User: My target is the DRBM domain of human double-stranded RNA-binding protein Staufen homolog 2, and my starting design is a 94-residue minibinder.

Target: SEISLVFEIALKRNMPVSFEVIKESGPPHMKSFVTRVSVGEFSAEGEGNSKKLSKKRAATTVLQELKK

Starting design: SESREERRLERLRAKFLKLIKRLALQAVKDGDEDLLMLAGRLMNKIRKAKDEDQLENALNEYYVKFKALAKEDPSDEDAKIAAKELKREIDKLD

The predicted pose of the binder on its target:
Amino acid sequence: SEISLVFEIALKRNMPVSFEVIKESGPPHMKSFVTRVSVGEFSAEGEGNSKKLSKKRAATTVLQELKK
Amino acid sequence: SESREERRLERLRAKFLKLIKRLALQAVKDGDEDLLMLAGRLMNKIRKAKDEDQLENALNEYYVKFKALAKEDPSDEDAKIAAKELKREIDKLD
């Protein structure tokens, strides 16, 4: 998965890694979550209607930064 | 002295970072994303701990979190092993 790959890269490169849900908004049946992932000095955010989806989208975005 | 305590803190930090990195690498292989989230957060708290009290508090907090993960999913062997190994090393801090 994208999340596991982020951790694998971070561990192999000896970089700090964390995912943090930084925002939760919306009514109970239409929640929106924003997750920030940090890998060393790289960071990205992702938004989703679940914490899992927001984490996945944050991971996908930061992977694009790590490939460069 | 303070410098002696700082050297002890750095030895403990290195020891526990090595342990948690090893457990995290196994979780990567097994695709255990819940454990990876906890391991990543714990490693960051270990890096940021300014003294042995903060370090031990972080270690104990995450021992509880690893144990809770294993309880919620009894088939999660990685979480069971993480809780057991972390507890074993915490107990050596006497």

How does the binder sit on the target?

Reply: It uses its first two helices. From helix 1, Lys21, Ala24 and Leu25 gather around target Leu11, while Val28 rests on target Phe7 and Glu8. From helix 2, Met43 also meets Leu11, Leu36 lies against target Ser4 and Phe7, and Met37 reaches a patch formed by target Ile3, Phe7, Phe19 and Lys55.

Around this largely hydrophobic center, binder Glu33 hydrogen-bonds to target Ser1 and touches Ile3, binder Asn44 hydrogen-bonds to the backbone of target Val17, and binder Arg47 leans on target Pro16.

Every structure and outcome here is a computed prediction, not a lab measurement. Each candidate carries binder mutations and is compared with the template, meaning the best design so far.

User: With Ala24Ile, would the binder hold the target more firmly?

Reply: No, less firmly, according to the prediction. Ala24 in helix 1 sits against target Leu11 with just a methyl group, and the branched isoleucine may crowd that spot. This is an inference, since the candidate cannot be placed reliably on the target. The starting design remains the template.

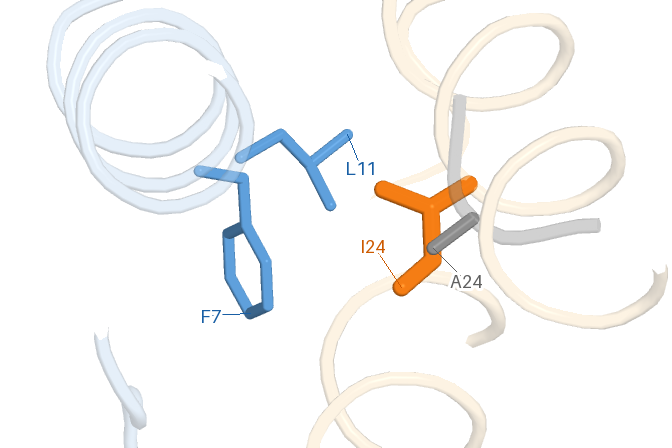
Ala24Ile beside target Phe7 and Leu11, with the old side chain gray, the new one orange and target residues blue. Each close-up shows one of several predicted models, with close polar atoms joined by dashes; a bond that most other predictions lack is treated as absent in the text.

User: How does a candidate combining Val28Ala, Met37Glu, Gly40Val and Met43Ile fare against the template?

Reply: It is predicted to fare worse, and its position on the target is uncertain. The mutations trim a contact with target Phe7 and Glu8, put a charge into the Met37 patch and reshape a neighbor of target Leu11. They also add bulk at binder Gly40, which only grazes target Phe7 and Val17. No single mutation can be blamed.

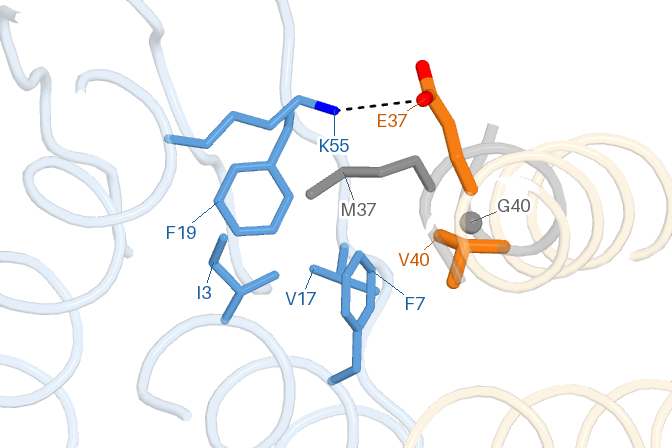
Met37Glu and Gly40Val with target Ile3, Phe7, Val17, Phe19 and Lys55.

User: Does Arg47Trp strengthen or weaken the complex?

Reply: It weakens the modelled complex. Arginine's long, flexible side chain lies against target Pro16. Aromatic rings often stack well on proline, but this candidate yields no dependable arrangement, so perhaps the rigid tryptophan fits this edge of the site poorly.

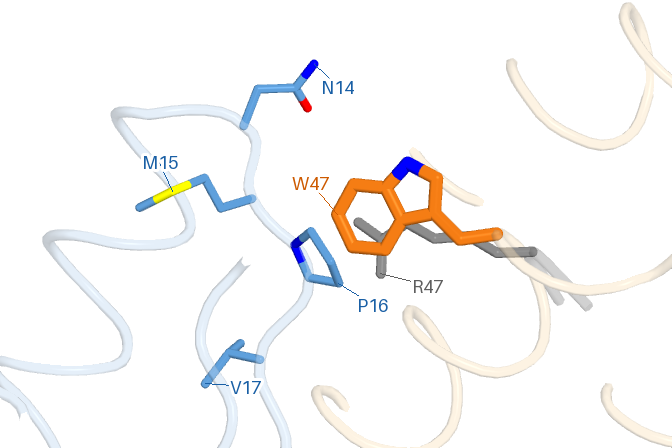
Arg47Trp with target Asn14, Met15, Pro16 and Val17.

User: Would Asn44Val give a firmer hold?

Reply: No, the predicted hold is about as firm as before, and the template stays. Valine's side chain cannot make asparagine's hydrogen bond to the backbone of target Val17, which suggests that the bond is dispensable. With no trustworthy structure, it is unclear whether anything compensates.

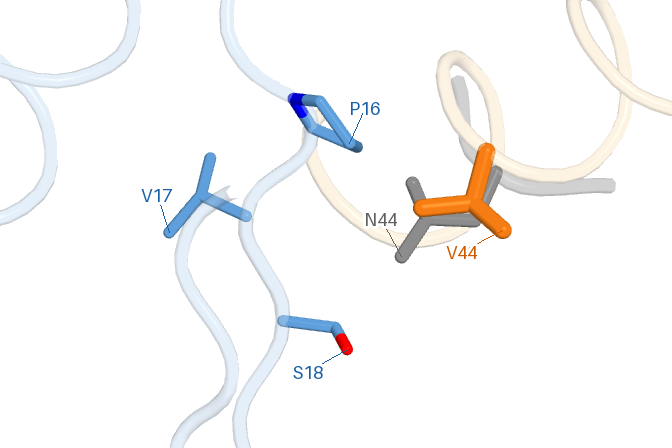
Asn44Val with target Pro16, Val17 and Ser18.

User: How does Arg47Ala compare with the template?

Reply: It fares worse in the prediction. Alanine is probably too short to reach target Pro16 as arginine does, though the candidate's placement is unresolved. Since tryptophan also loses, a combination of reach, flexibility and perhaps charge may matter here.

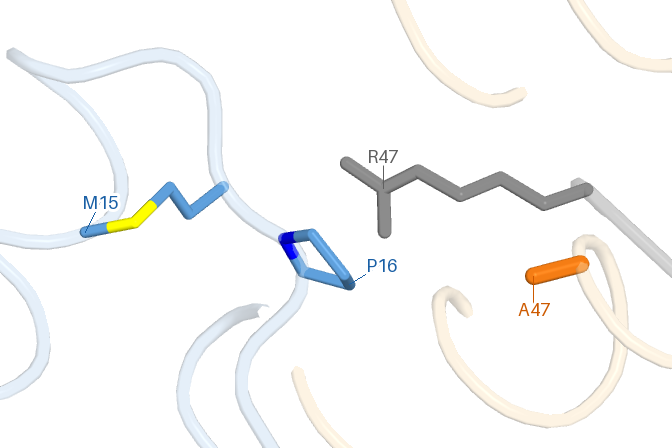
Arg47Ala with target Met15 and Pro16.

User: Is the complex stronger or weaker with Met43Gly?

Reply: Weaker, as modelled, with no clear binding arrangement. Glycine removes the side chain that covers target Leu11 from helix 2, and it also tends to destabilize helices. Either effect could account for the loss.

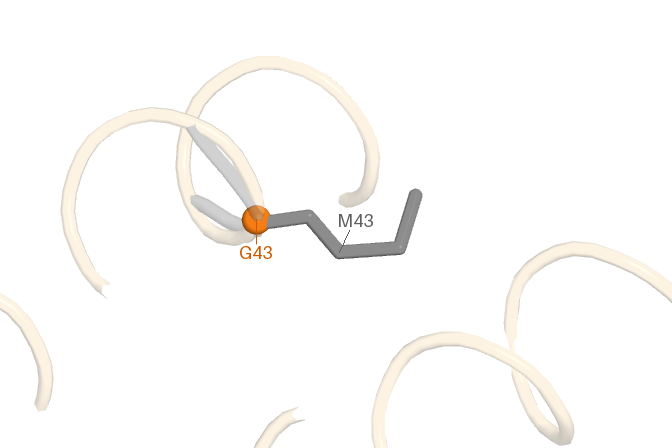
Met43Gly, with the old binder laid onto the new pose and no target residue close enough to draw.

User: Would the binder grip more firmly with Asn44Tyr?

Reply: No, it is expected to grip less firmly. A compact amide bonded to the backbone of target Val17 gives way to a large aromatic ring. There may be too little room beside that strand, although the new geometry is too uncertain to confirm it.

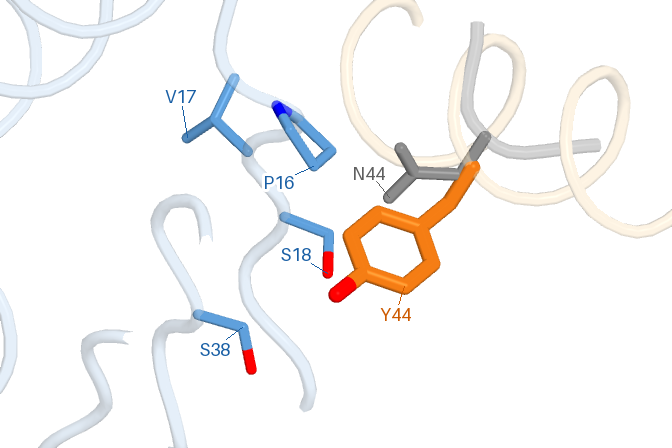
Asn44Tyr with target Pro16, Val17, Ser18 and Ser38.

User: And how does Asn44Asp fare?

Reply: Worse, by prediction, and without a settled placement. Aspartate is about the size of asparagine, but it is negative and lacks the amide's hydrogen-bond donor. Because valine is tolerated, a charge beside the backbone of target Val17 is a likelier cause than a missing bond alone.

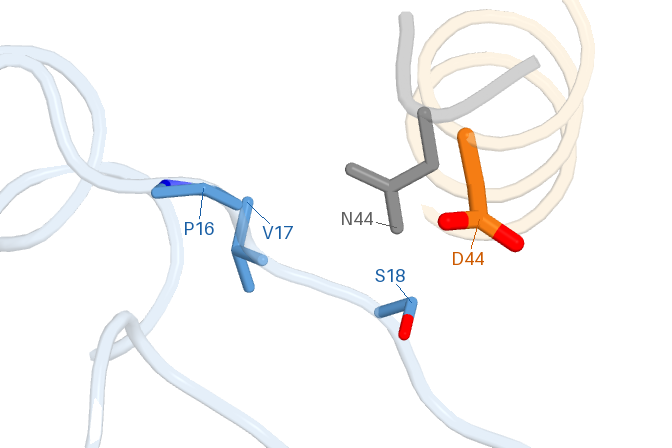
Asn44Asp with target Pro16, Val17 and Ser18.

User: Do Lys21Arg, Leu25Arg, Val28Ile and Met37Glu together strengthen or weaken the complex?

Reply: They weaken the predicted complex. Arginines replace neighbors of target Leu11, a larger side chain replaces the valine on target Phe7 and Glu8, and glutamate replaces the methionine in the hydrophobic patch. Added charge against nonpolar surface may be costly, but the effects cannot be separated and no reliable structure emerges.

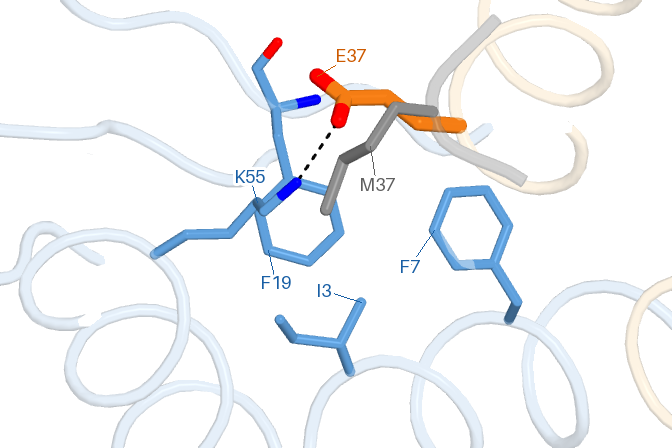
Met37Glu with target Ile3, Phe7, Phe19 and Lys55.

User: Would Arg41Gln tighten the hold?

Reply: No, the computed hold is about the same. Arg41 in helix 2 lies near target Lys55, and both are positive. Glutamine removes that pairing but makes no lasting contact of its own, so the repulsion seems to cost little. The starting design is still the template.

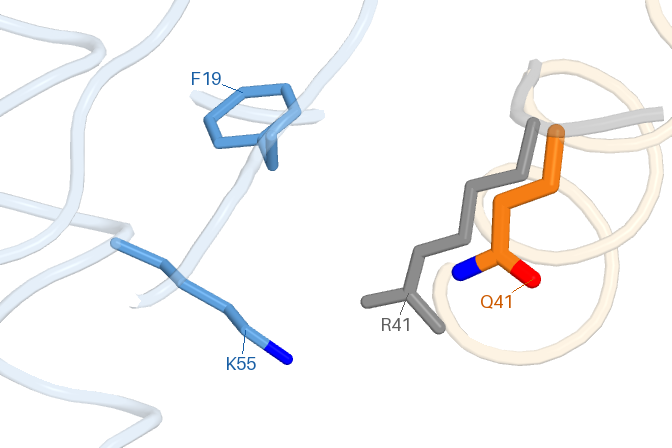
Arg41Gln with target Phe19 and Lys55.

User: How does Met37Phe fare against the template?

Reply: It is predicted to fare better, and it becomes the template. Like methionine, phenylalanine touches target Ile3, Phe7, Phe19 and Lys55. With the partners unchanged, the gain plausibly comes from fit: a broad, rigid ring suits aromatic neighbors and the hydrocarbon stretch of a lysine, and it gives up less freedom on binding.

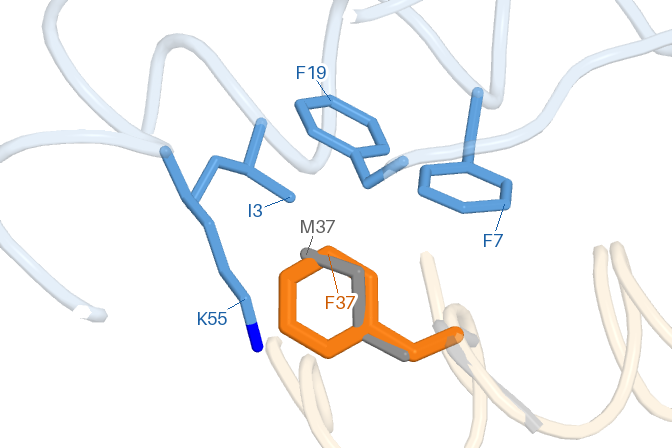
Met37Phe with target Ile3, Phe7, Phe19 and Lys55.

User: Does adding Leu35Phe strengthen or weaken the complex?

Reply: It strengthens the modelled complex, so the template now carries Phe35 and Phe37. Neither leucine nor phenylalanine at this helix 2 position keeps in touch with the target, and neighboring Leu36 loses its contact with target Ser4. The contacts do not explain the gain.

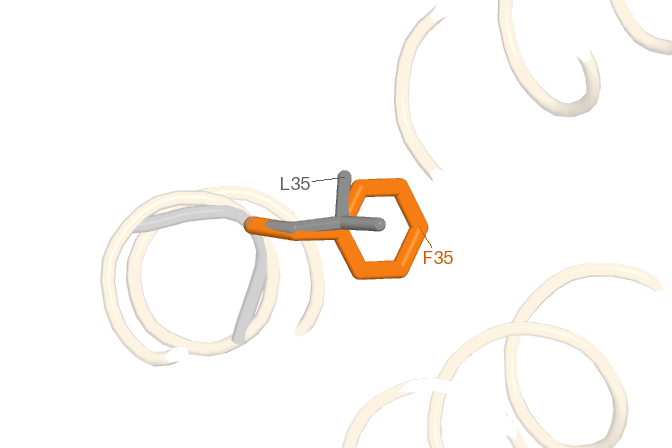
Leu35Phe, with no target residue near enough to show.

User: With Ala24Met, would this template hold on more firmly?

Reply: No, less firmly in the prediction. Methionine keeps alanine's contact with target Leu11 and also reaches target Phe7, but binder Met43 comes away from Leu11. Together with the isoleucine result, this suggests that position 24 needs to stay small to leave its neighbors room.

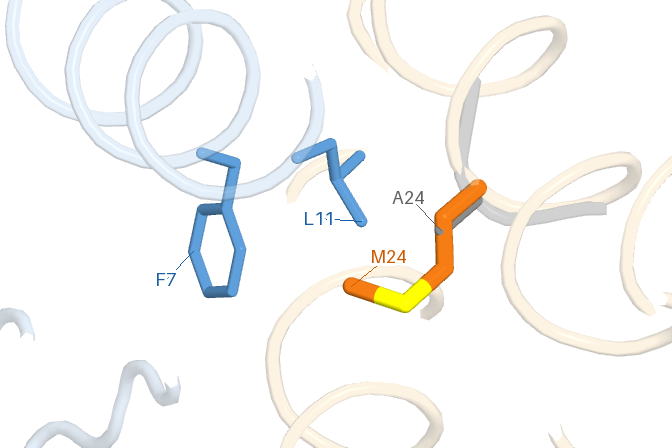
Ala24Met with target Phe7 and Leu11.

User: How does Arg47Trp fare now that Phe35 and Phe37 are present?

Reply: The prediction is again worse. Tryptophan gives up arginine's contact with target Pro16 and finds no stable replacement, while binder Asn44 loses its hydrogen bond to target Val17. The mutation appears to disturb this edge of the interface beyond its own position.

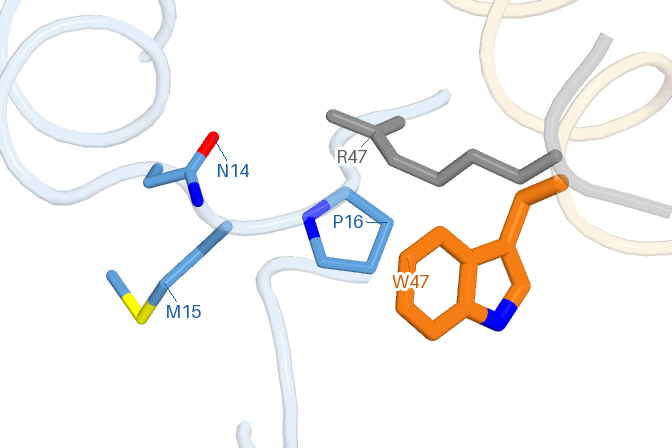
Arg47Trp with target Asn14, Met15 and Pro16.

User: Does Phe37Glu make the complex stronger or weaker?

Reply: Weaker, as computed. Glutamate still touches target Phe7 and Lys55, and even forms a salt bridge with the lysine. However, it loses target Ile3 and Phe19, and binder Val28 slips off target Phe7. The charge pair apparently cannot repay the lost hydrophobic packing, so Phe37 stays.

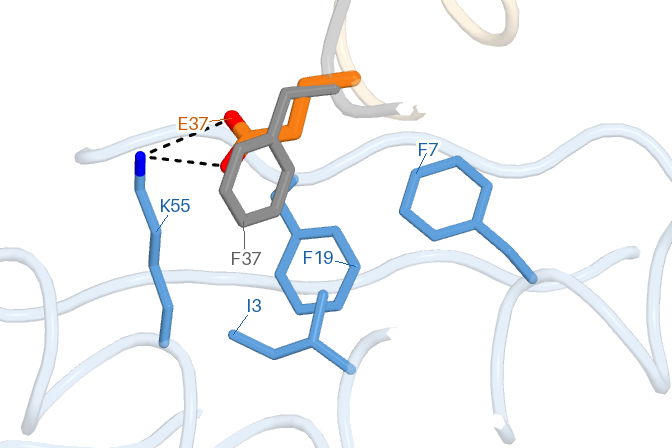
Phe37Glu with target Ile3, Phe7, Phe19 and Lys55.

User: Would Glu52Gln, Gln54Glu, Ile81Thr and Leu93Ile together give a firmer hold?

Reply: Yes, a firmer predicted hold, and all four join the template. Positions 52 and 54 lie in binder helix 3, and 81 and 93 in helix 4. None engages the target consistently before or after, so the contacts offer no explanation. An effect on the binder's own fold is possible, but no one mutation can take the credit.

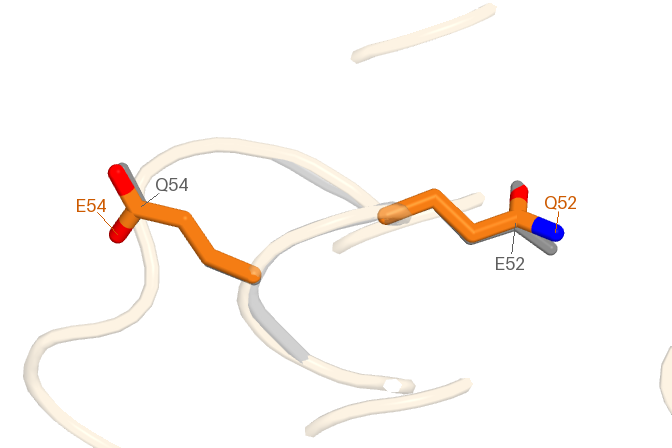
Glu52Gln and Gln54Glu, with no target residue close enough to draw.

User: How does Leu69Arg compare with that template?

Reply: It is predicted to fare worse and is not kept. This helix 3 position has no persistent target contact with either side chain. Binder Leu36 regains its contact with target Ser4, so an added contact need not mean a better design. The cause of the loss is unclear.

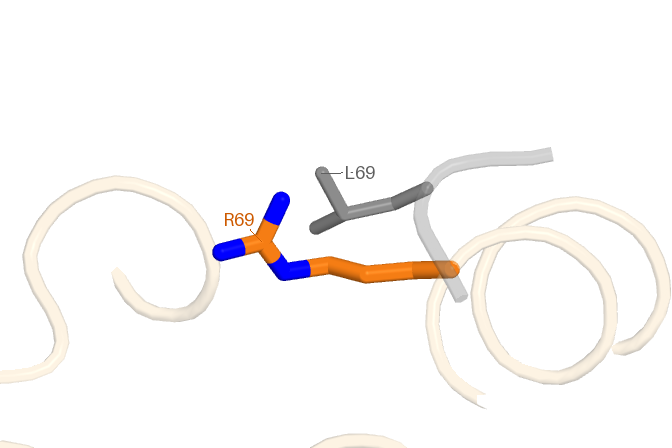
Leu69Arg, with no target residue near enough to show.

User: Do Val28Ala, Phe37Ala, Gly40Ile and Arg47Glu strengthen or weaken the complex?

Reply: They weaken it greatly in the prediction, leaving no credible placement. The alanines cut back side chains that cover target Phe7 and its surroundings, isoleucine adds bulk where glycine skims the target, and glutamate reverses the charge beside target Pro16. Each could hurt, but their shares are unknown. The template is unchanged.

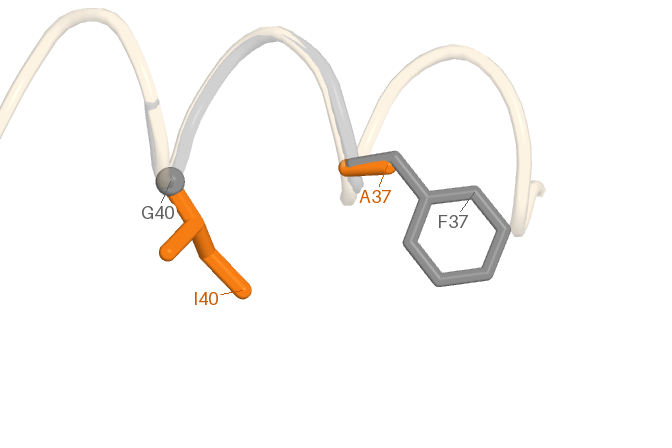
Phe37Ala and Gly40Ile, with the old binder laid onto the new pose and no target residue close enough to draw.

User: Which design is best overall?

Reply: The one carrying Leu35Phe, Met37Phe, Glu52Gln, Gln54Glu, Ile81Thr and Leu93Ile. It is predicted to be far better than the start, with moderate confidence in its interface.

Final design: SESREERRLERLRAKFLKLIKRLALQAVKDGDEDFLFLAGRLMNKIRKAKDQDELENALNEYYVKFKALAKEDPSDEDAKTAAKELKREIDKID

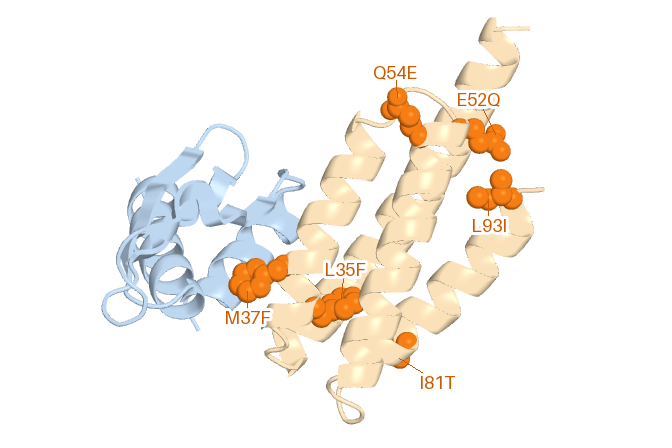
The whole final complex, with the target pale blue, the binder pale orange and side chains that differ from the start as orange spheres.

User: What does this target want from a binder?

Reply: The predictions favor hydrophobic cover over target Ile3, Phe7, Leu11 and Phe19. At binder position 37, phenylalanine does best among the residues tried. Binder Val28 and Leu36 add nonpolar contact with target Phe7, while Lys21, Leu25, Met43 and a small Ala24 enclose target Leu11.

At the edges, the favored design keeps Glu33 bonded to target Ser1 and a long, flexible Arg47 against target Pro16. Binder position 44 suits a compact, uncharged residue, with asparagine supplying a bond to the target backbone. Positions outside the interface can help too, for reasons the contacts do not reveal.

The predictions disfavor bulk at binder position 24, glutamate at 37 even with a salt bridge, glycine at 43, tyrosine or aspartate at 44, and alanine or tryptophan at 47. Keeping Gly40 looks prudent, though its larger replacements appear only alongside other mutations.